An aspartate juts from a helix of nitrogen regulatory protein P-II 1/P-II 2 from Streptacidiphilus, placing a negative charge beside a patch of hydrophobic side chains. That surface is our target, and the binder is an antibody Fv.

Target sequence: MKLITAVLPASGFERVHEALRTLGIPGVTVTTVFARGVGPAHDEVYRGTRRRVELQPAVRLDLVTPDADAPDIVHVIAVAGVRGSIWVTPVERVVRIRTREWGETAL

Starting design: VH: DVKLVESGGGLVKLGGSLKLSCAASGFTLSEFVMSWVRQTPEKRLELVAVIYQSERLKYYPDTVKGRFTISRDNAQNTLYLQMSSLKSEDTALYYCARINEEETDGFDYWGQGTTLTVSS VL: DVVMTQTPLSLPVSLGDQASISCRSSQSLLNSYGDNLLHWYLQKPGQSPKLLIYKASNRFSGVPDRFSGSGSGTDFTLKISRVEAEDLGVYFCSQTVGVDYTFGGGTKLEIK

The two are predicted to dock like this:
């Protein structure tokens, strides 16, 4: 099993989410985050002082998938996304809480 | 040489079923994203089905979802399209097409196509 | 979901003319790699489509250098610097940004 994580600018998320939904990917978790490098840095005036703002609001997407599917899903996210990063983490165990099923059957 | 050869087309009555085949040579089907694309009598091109390198991942447009099934046989290097509940709108020339995710992200090779005609 | 609009529907030319075909998408085709996932195909009479240009501007193997693609985001152009008889047929653009790949309606390149 693999955990696929993507951090995307909010403006690019909808296209990625729609691609995953259309492909029938179950169990997508979405979290609001701040990230550097997902959008252009800019200057803001804060309490009368100009400062460089590099942390931008972004969306983190997480999904768990069988090993064999992970390369295709990573590619789908990368193609649909405008900007961002994707990484893949091995998952030792997956358990569906309601049924106590393990592995691919828990998804 | 990459080669794709479709077969199994013909005349089918409304509501009927048919299975198309696409024999591939010069490459291994399971290493690519494979698709069926049809050309309507009006000459419009429409995606019909996609099967990813993981054969569990498949995509169907709403127009065929639930009626068509894409599959492959890796031992025979052959792609299939099982069609059922056929409608007049399904009349088309059906192409087997390969997608190369590592280079083009487009349909880099096509077969010659096989014709399906759905009669009332 | 992504609508591809080609203009013109028919493009009559004399051999040796420059030809220009437009494709517009309802959404940006730019991806996270900086590629525009817009592709051009030629379907000669009685043949299947063949890939000409991928990712807006890259010539596929064996495609003559008189073919060039340009554009970004939503607006794309295919140019033929000097039309030859073998270039006649129907040109399609397509997008592969999402999972539901879509095609333009086609542009017929034909002799005046």
């Amino acid at each position: 099993m693999k955990l696929i994580t993507a951090v995307l600018p909010a403006s690019g998320f909808e296209r990625v989410h729609e691609a995953l939904r259309t492909l029938g990917i179950p169990g997508v978790t979405v979290t609001t985050v701040f990230a550097r490098g997902v959008g252009p840095a800019h200057d803001e005036v804060y309490r009368g002082t100009r400062r460089r703002v590099e942390l931008q609001p972004a969306v983190r997407l997480d999904l768990v998938t069988p090993d064999a599917d992970a390369p295709d899903i990573v590619h789908v996210i990368a193609v649909a996304g405008v900007r961002g990063s994707i990484w893949v983490t091995p998952v030792e165990r997956v358990v569906r809480i309601r049924t106590r099923e393990w592995g691919e059957t828990a998804l | 040489d990459v080669k794709l050869v479709e077969s199994g087309g013909g005349l089918v009555k409304l509501g009927g079923s048919l299975k198309l085949s696409c024999a591939a040579s010069g490459f291994t089907l399971s290493e690519f994203v494979m698709s069926w694309v049809r050309q309507t009598p009006e000459k419009r091109l429409e995606l019909v089905a996609v099967i990813y390198q993981s054969e569990r991942l498949k995509y169907y447009p709403d127009t065929v979802k639930g009626r068509f099934t894409i599959s492959r046989d890796n031992a025979q290097n052959t792609l299939y399209l099982q069609m059922s509940s056929l409608k007049s709108e399904d009349t088309a020339l059906y192409y087997c097409a390969r997608i190369n995710e590592e280079e083009t992200d487009g349909f880099d090779y096509w077969g010659q196509g096989t014709t399906l005609t759905v009669s009332s | 979901d992504v609508v591809m609009t080609q203009t013109p529907l028919s493009l009559p030319v004399s051999l040796g003319d420059q030809a220009s075909i437009s494709c517009r998408s309802s959404q940006s085709l730019l991806n996270s790699y900086g590629d525009n996932l817009l592709h051009w195909y030629l379907q000669k009479p009685g043949q299947s489509p063949k890939l000409l240009i991928y990712k807006a501007s890259n010539r596929f193997s064996g495609v003559p250098d008189r073919f060039s693609g340009s554009g970004s985001g939503t607006d794309f152009t295919l140019k033929i610097s000097r039309v030859e008889a073998e270039d006649l047929g129907v040109y399609f653009c397509s997008q592969t940004v999402g999972v539901d790949y879509t095609f333009g309606g086609g542009t017929k390149l034909e002799i005046k």

Structures and outcomes here all come from computation, not from an assay. Each chain is numbered sequentially. Binder residues carry HC (heavy chain) or LC (light chain), and unlabelled residues belong to the target.

At the outset, the HC loops surround that aspartate, Asp72, while the LC loops reach Arg15, Thr22 and the helix end around Val79. Each variant is compared with the parent sequence, the best design so far.

## LC Leu30Val

Following LC Leu30Val, the antibody is predicted to bind about as strongly as before, so the parent sequence stays. This CDR-L1 residue hydrogen-bonds to Arg15 through its backbone, which valine does just as leucine does.

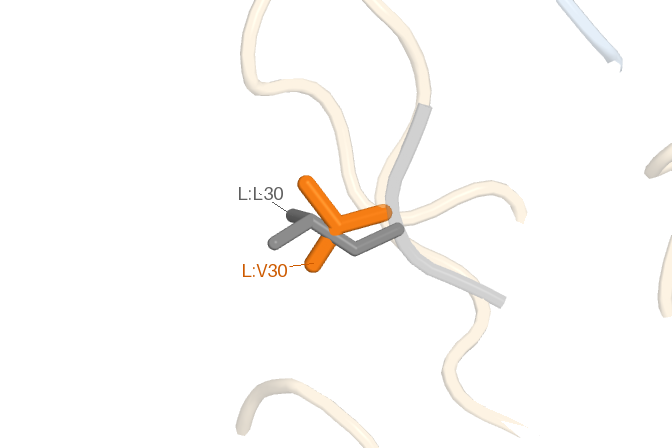
LC Leu30Val, with the old side chain gray and the new one orange; target residues, blue in close-ups, are too distant to appear here. In every panel, a dashed line is a polar contact in that particular model; only those that persist from model to model count as bonds in the text.

## HC Glu101Tyr

It would seem that HC Glu101Tyr leaves predicted affinity where it was. Tyrosine removes a CDR-H3 negative charge near Asp72 and still rests against His75. Relieving that repulsion sounds useful, but no clear benefit emerges and the glutamate stays.

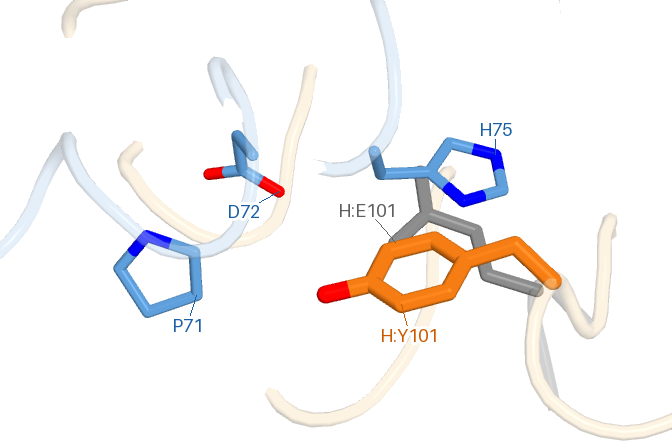
HC Glu101Tyr beside Pro71, Asp72 and His75.

## LC Val99Ile

With LC Val99Ile present, the binder's grip is expected to hold steady. The longer CDR-L3 side chain keeps Thr22 and Val76 and also reaches Ala19. There appears to be room for the extra carbon but little reward, and valine remains.

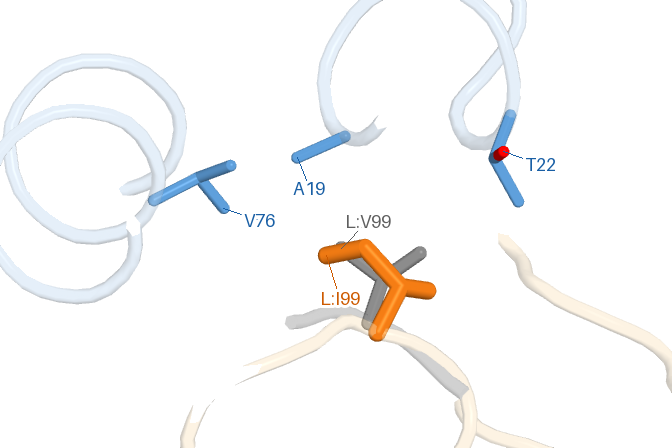
LC Val99Ile with Ala19, Thr22 and Val76.

## LC Val99Gln

Following LC Val99Gln, the antibody is predicted to bind more weakly, and the mutation is dropped. Glutamine touches Ala19 but gives up Thr22 and Val76. Since valine and isoleucine fare alike, this spot probably prefers a branched hydrophobic group to a flexible amide.

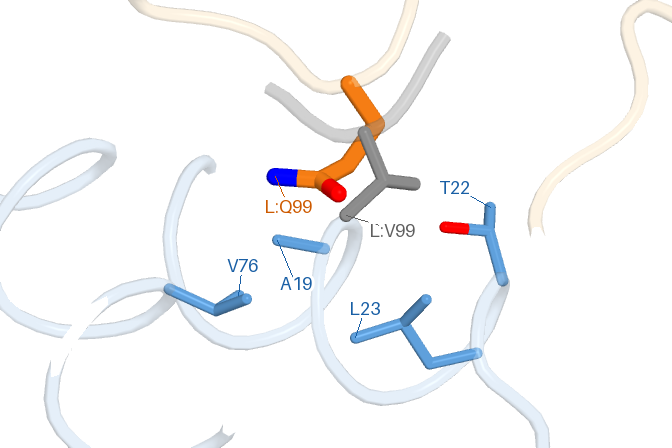
LC Val99Gln with Ala19, Thr22, Leu23 and Val76.

## LC Asn31Ser

LC Asn31Ser leaves computed affinity higher, and this variant becomes the parent sequence. Both side chains sit against Val79, so the local contact does not explain the gain. The smaller serine may let CDR-L1 settle more comfortably. Across the interface, HC Gln53 gains a side-chain hydrogen bond to Asp72.

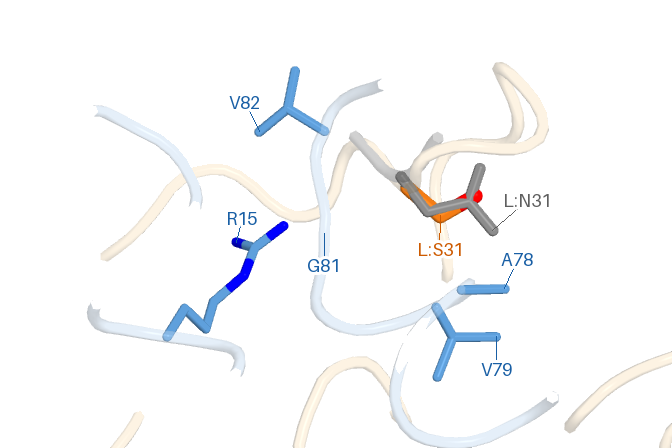
LC Asn31Ser among Arg15, Ala78, Val79, Gly81 and Val82.

## HC Tyr59Leu

With HC Tyr59Leu in place, the modelled hold stays about the same. Leucine keeps this CDR-H2 position's contact with Thr22 and adds Leu23, while HC Gln53 loses its new hydrogen bond. The aromatic ring seems dispensable, but the mutation is not carried forward.

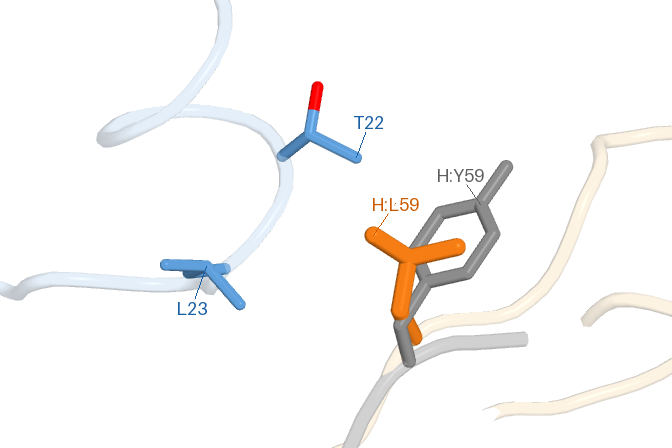
HC Tyr59Leu next to Thr22 and Leu23.

## HC Leu57Asn/LC Ser32Thr

Following HC Leu57Asn/LC Ser32Thr, predicted binding is far weaker, and both mutations are discarded. HC Asn57 trades hydrophobic contact with Ile73 for a hydrogen bond to Asp72, while HC Gln53 loses its own bonds to that aspartate.

LC Thr32 still bonds to the backbone of Ala78 and Gly81 and now touches Arg83, but loses the bond to Val82. Either mutation could be responsible, as neither is tested alone.

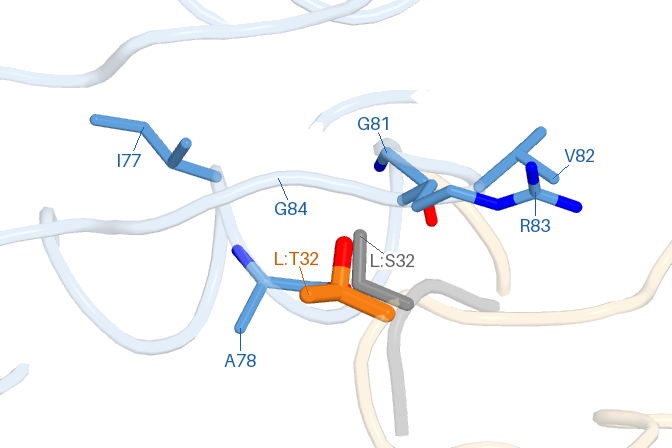
LC Ser32Thr with Ile77, Ala78, Gly81, Val82, Arg83 and Gly84.

## HC Glu101Tyr, with LC Ser31

It would seem that HC Glu101Tyr leaves modelled affinity unchanged in this parent sequence too. Again the like charge near Asp72 disappears and the His75 contact survives. Elsewhere, LC Val99 gains Leu23 and HC Gln53 loses its side-chain bond to Asp72. The glutamate is retained.

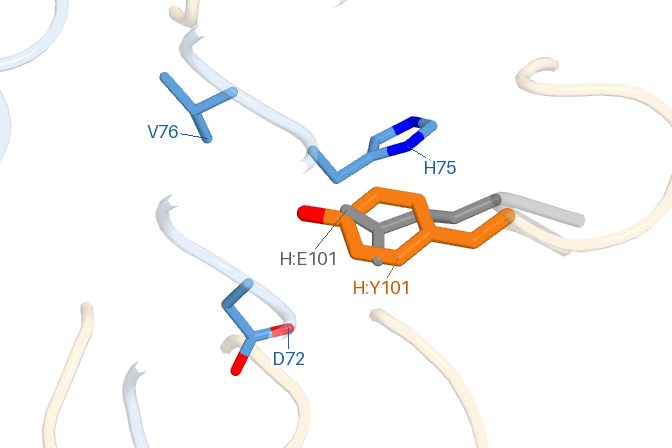
HC Glu101Tyr beside Asp72, His75 and Val76.

## HC Gln53Arg/Leu57Ile

Provided HC Gln53Arg/Leu57Ile is present, the binder's hold is predicted to tighten, and both mutations join the parent sequence. HC Arg53 keeps the backbone hydrogen bond to Asp72, lies against it, and replaces a neutral side-chain bond with a salt bridge. HC Ile57 retains Asp69 and Ile73 while adding Leu23 and Ile25.

Charge pairing and fuller hydrophobic packing plausibly outweigh the loss of the HC Ser54 backbone bond to Asp72 and the LC Val99 contact with Val76. The credit cannot be divided between the mutations.

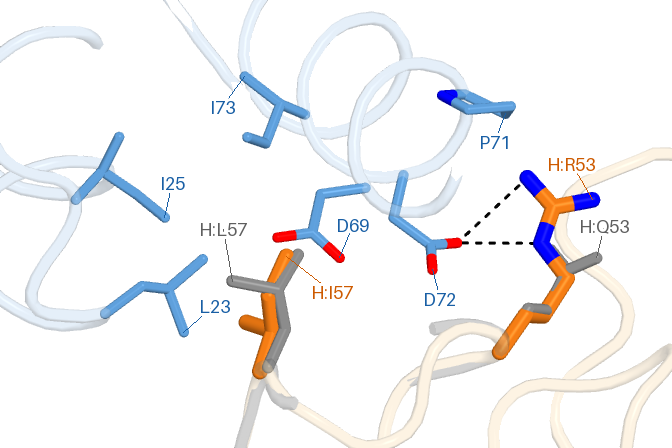
HC Gln53Arg/Leu57Ile with Leu23, Ile25, Asp69, Pro71, Asp72 and Ile73.

## HC Tyr52Leu

Following HC Tyr52Leu, the antibody is expected to bind more weakly, so tyrosine stays. Its ring stretches from CDR-H2 across Leu23, Asp72 and Val76, whereas leucine reaches only Asp72. Uncovering the hydrophobic patch is a likely cost, and LC Ser32 also loses hydrogen bonds to the Gly81 and Val82 backbone.

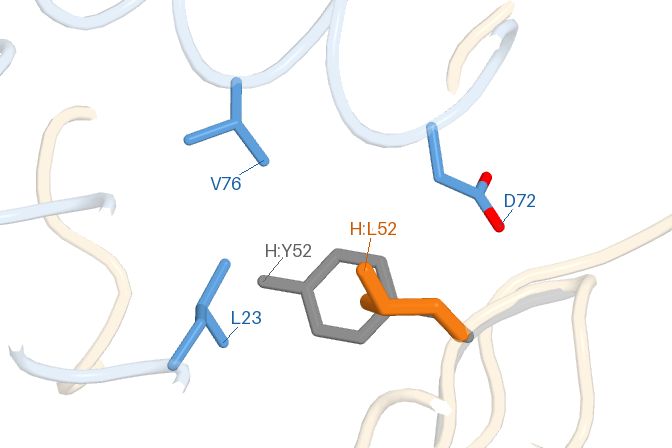
HC Tyr52Leu with Leu23, Asp72 and Val76.

## LC Leu37Gln

LC Leu37Gln leaves predicted affinity higher and enters the parent sequence. Leucine and glutamine both lean on Val79 from CDR-L1, and the only new contact is between LC Ser32 and Arg83. A subtle shift of the loop is possible, but the contacts offer no clear explanation.

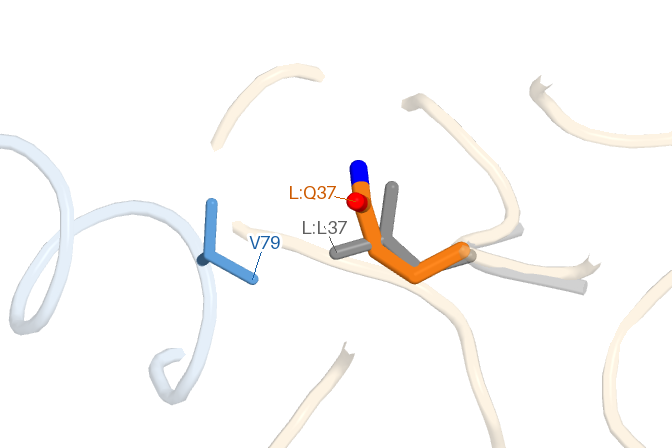
LC Leu37Gln next to Val79.

## HC Tyr52Leu, with LC Gln37

With HC Tyr52Leu in the updated parent sequence, the modelled hold loosens again, and the mutation is rejected. Leucine once more gives up Leu23 and Val76. This time LC Ser32 keeps its hydrogen bonds and loses only its Arg83 contact, which points to the missing ring as the common cause.

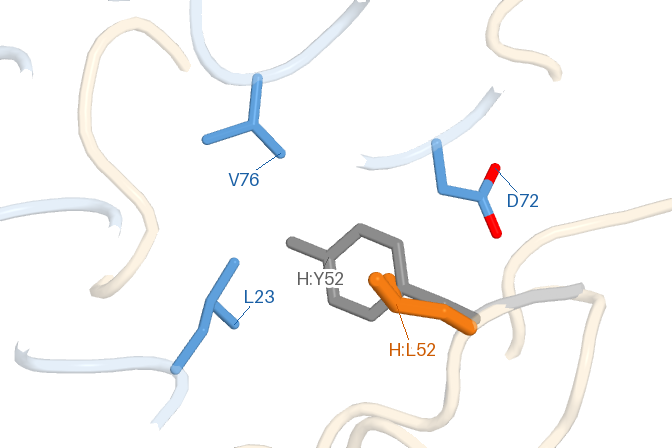
HC Tyr52Leu facing Leu23, Asp72 and Val76.

## LC Val97Ile

Following LC Val97Ile, computed binding is about as strong as before, and valine stays. Isoleucine keeps this CDR-L3 position against Arg15 and extends to Val79. Meanwhile HC Arg56 loses its salt bridge to Glu104, perhaps offsetting the added packing.

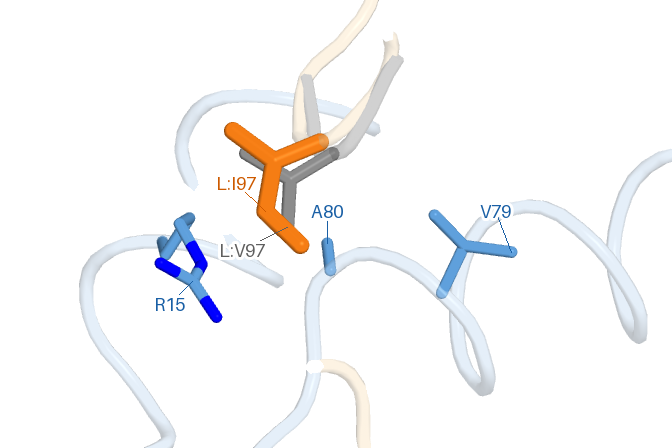
LC Val97Ile with Arg15, Val79 and Ala80.

## HC Glu101Thr

It would seem that HC Glu101Thr leaves predicted affinity where it was, and the parent sequence stands. Threonine touches His75 without placing a charge near Asp72. Acidic, aromatic and small polar residues all fare alike here, suggesting a permissive position.

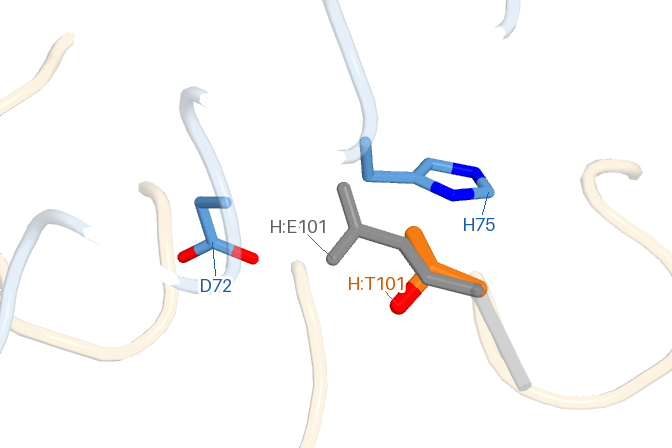
HC Glu101Thr beside Asp72 and His75.

## HC Tyr52Ser/LC Ser31Arg

With HC Tyr52Ser/LC Ser31Arg present, the hold is predicted to loosen sharply, and neither mutation is kept. HC Ser52 touches Asp72 but misses Leu23 and Val76. LC Arg31 keeps Val79 and adds Val82, yet brings a positive charge close to Arg15.

CDR-L1 also loses backbone hydrogen bonds, from LC Ser28 and LC Leu30 to Arg15 and from LC Ser32 to Ala78. Lost packing and a disturbed loop may both contribute, in unknown shares.

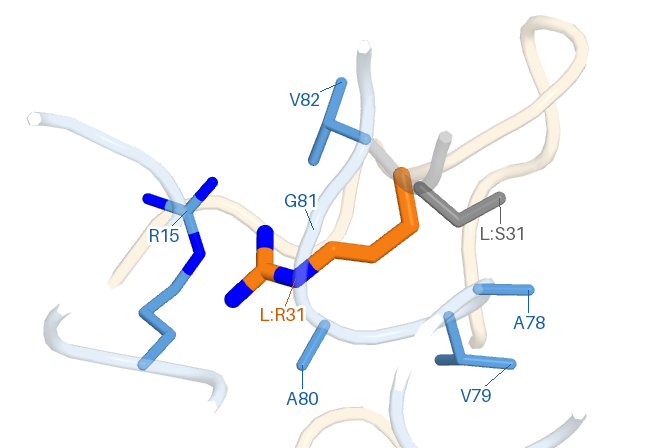
LC Ser31Arg among Arg15, Ala78, Val79, Ala80, Gly81 and Val82.

## HC Val33Trp

Following HC Val33Trp, the antibody is predicted to bind about as strongly as before, so the mutation is left out. The CDR-H1 valine only grazes Asp72, while tryptophan hydrogen-bonds to it and lies against both Asp72 and His75. HC Glu101 also gains a backbone bond to His75. The cost of burying polar groups may cancel these additions.

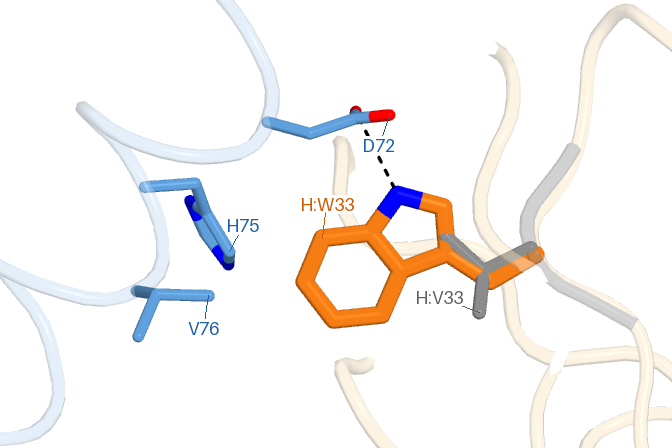
HC Val33Trp with Asp72, His75 and Val76.

## What this target wants

The best design combines HC Gln53Arg/Leu57Ile with LC Asn31Ser/Leu37Gln. It is predicted to bind far better than the starting design, and its interface is modelled with confidence.

Final sequence: VH: DVKLVESGGGLVKLGGSLKLSCAASGFTLSEFVMSWVRQTPEKRLELVAVIYRSERIKYYPDTVKGRFTISRDNAQNTLYLQMSSLKSEDTALYYCARINEEETDGFDYWGQGTTLTVSS VL: DVVMTQTPLSLPVSLGDQASISCRSSQSLLSSYGDNQLHWYLQKPGQSPKLLIYKASNRFSGVPDRFSGSGSGTDFTLKISRVEAEDLGVYFCSQTVGVDYTFGGGTKLEIK

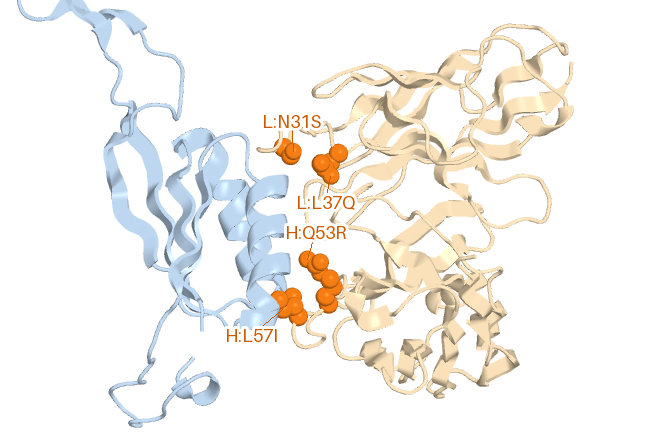
The whole final complex, with the target pale blue, the binder pale orange and side chains that differ from the start as orange spheres.

The predictions favor a CDR-H2 that answers both the acidic and the hydrophobic parts of the site. HC Arg53 pairs with Asp72, HC Arg56 pairs with Asp69 and Glu104, and HC Ser54 hydrogen-bonds to Asp69, though the latter two positions are never varied. Beside them, aromatic HC Tyr52 covers Leu23 and Val76, and branched HC Ile57 meets Leu23, Ile25 and Ile73.

On the light chain, they favor a small serine at LC 31, glutamine at LC 37, and valine or isoleucine at LC 99. In that arrangement, LC Ser32 bonds to the target backbone at the helix end, and the CDR-L1 backbone holds Arg15.

They argue against shrinking HC Tyr52 or putting glutamine at LC 99. Asparagine at HC 57, threonine at LC 32 and arginine at LC 31 are also suspect, though only from paired mutations. Removing the charge at HC 101, or adding bulk at HC 33, LC 97 or LC 99, brings no clear predicted gain.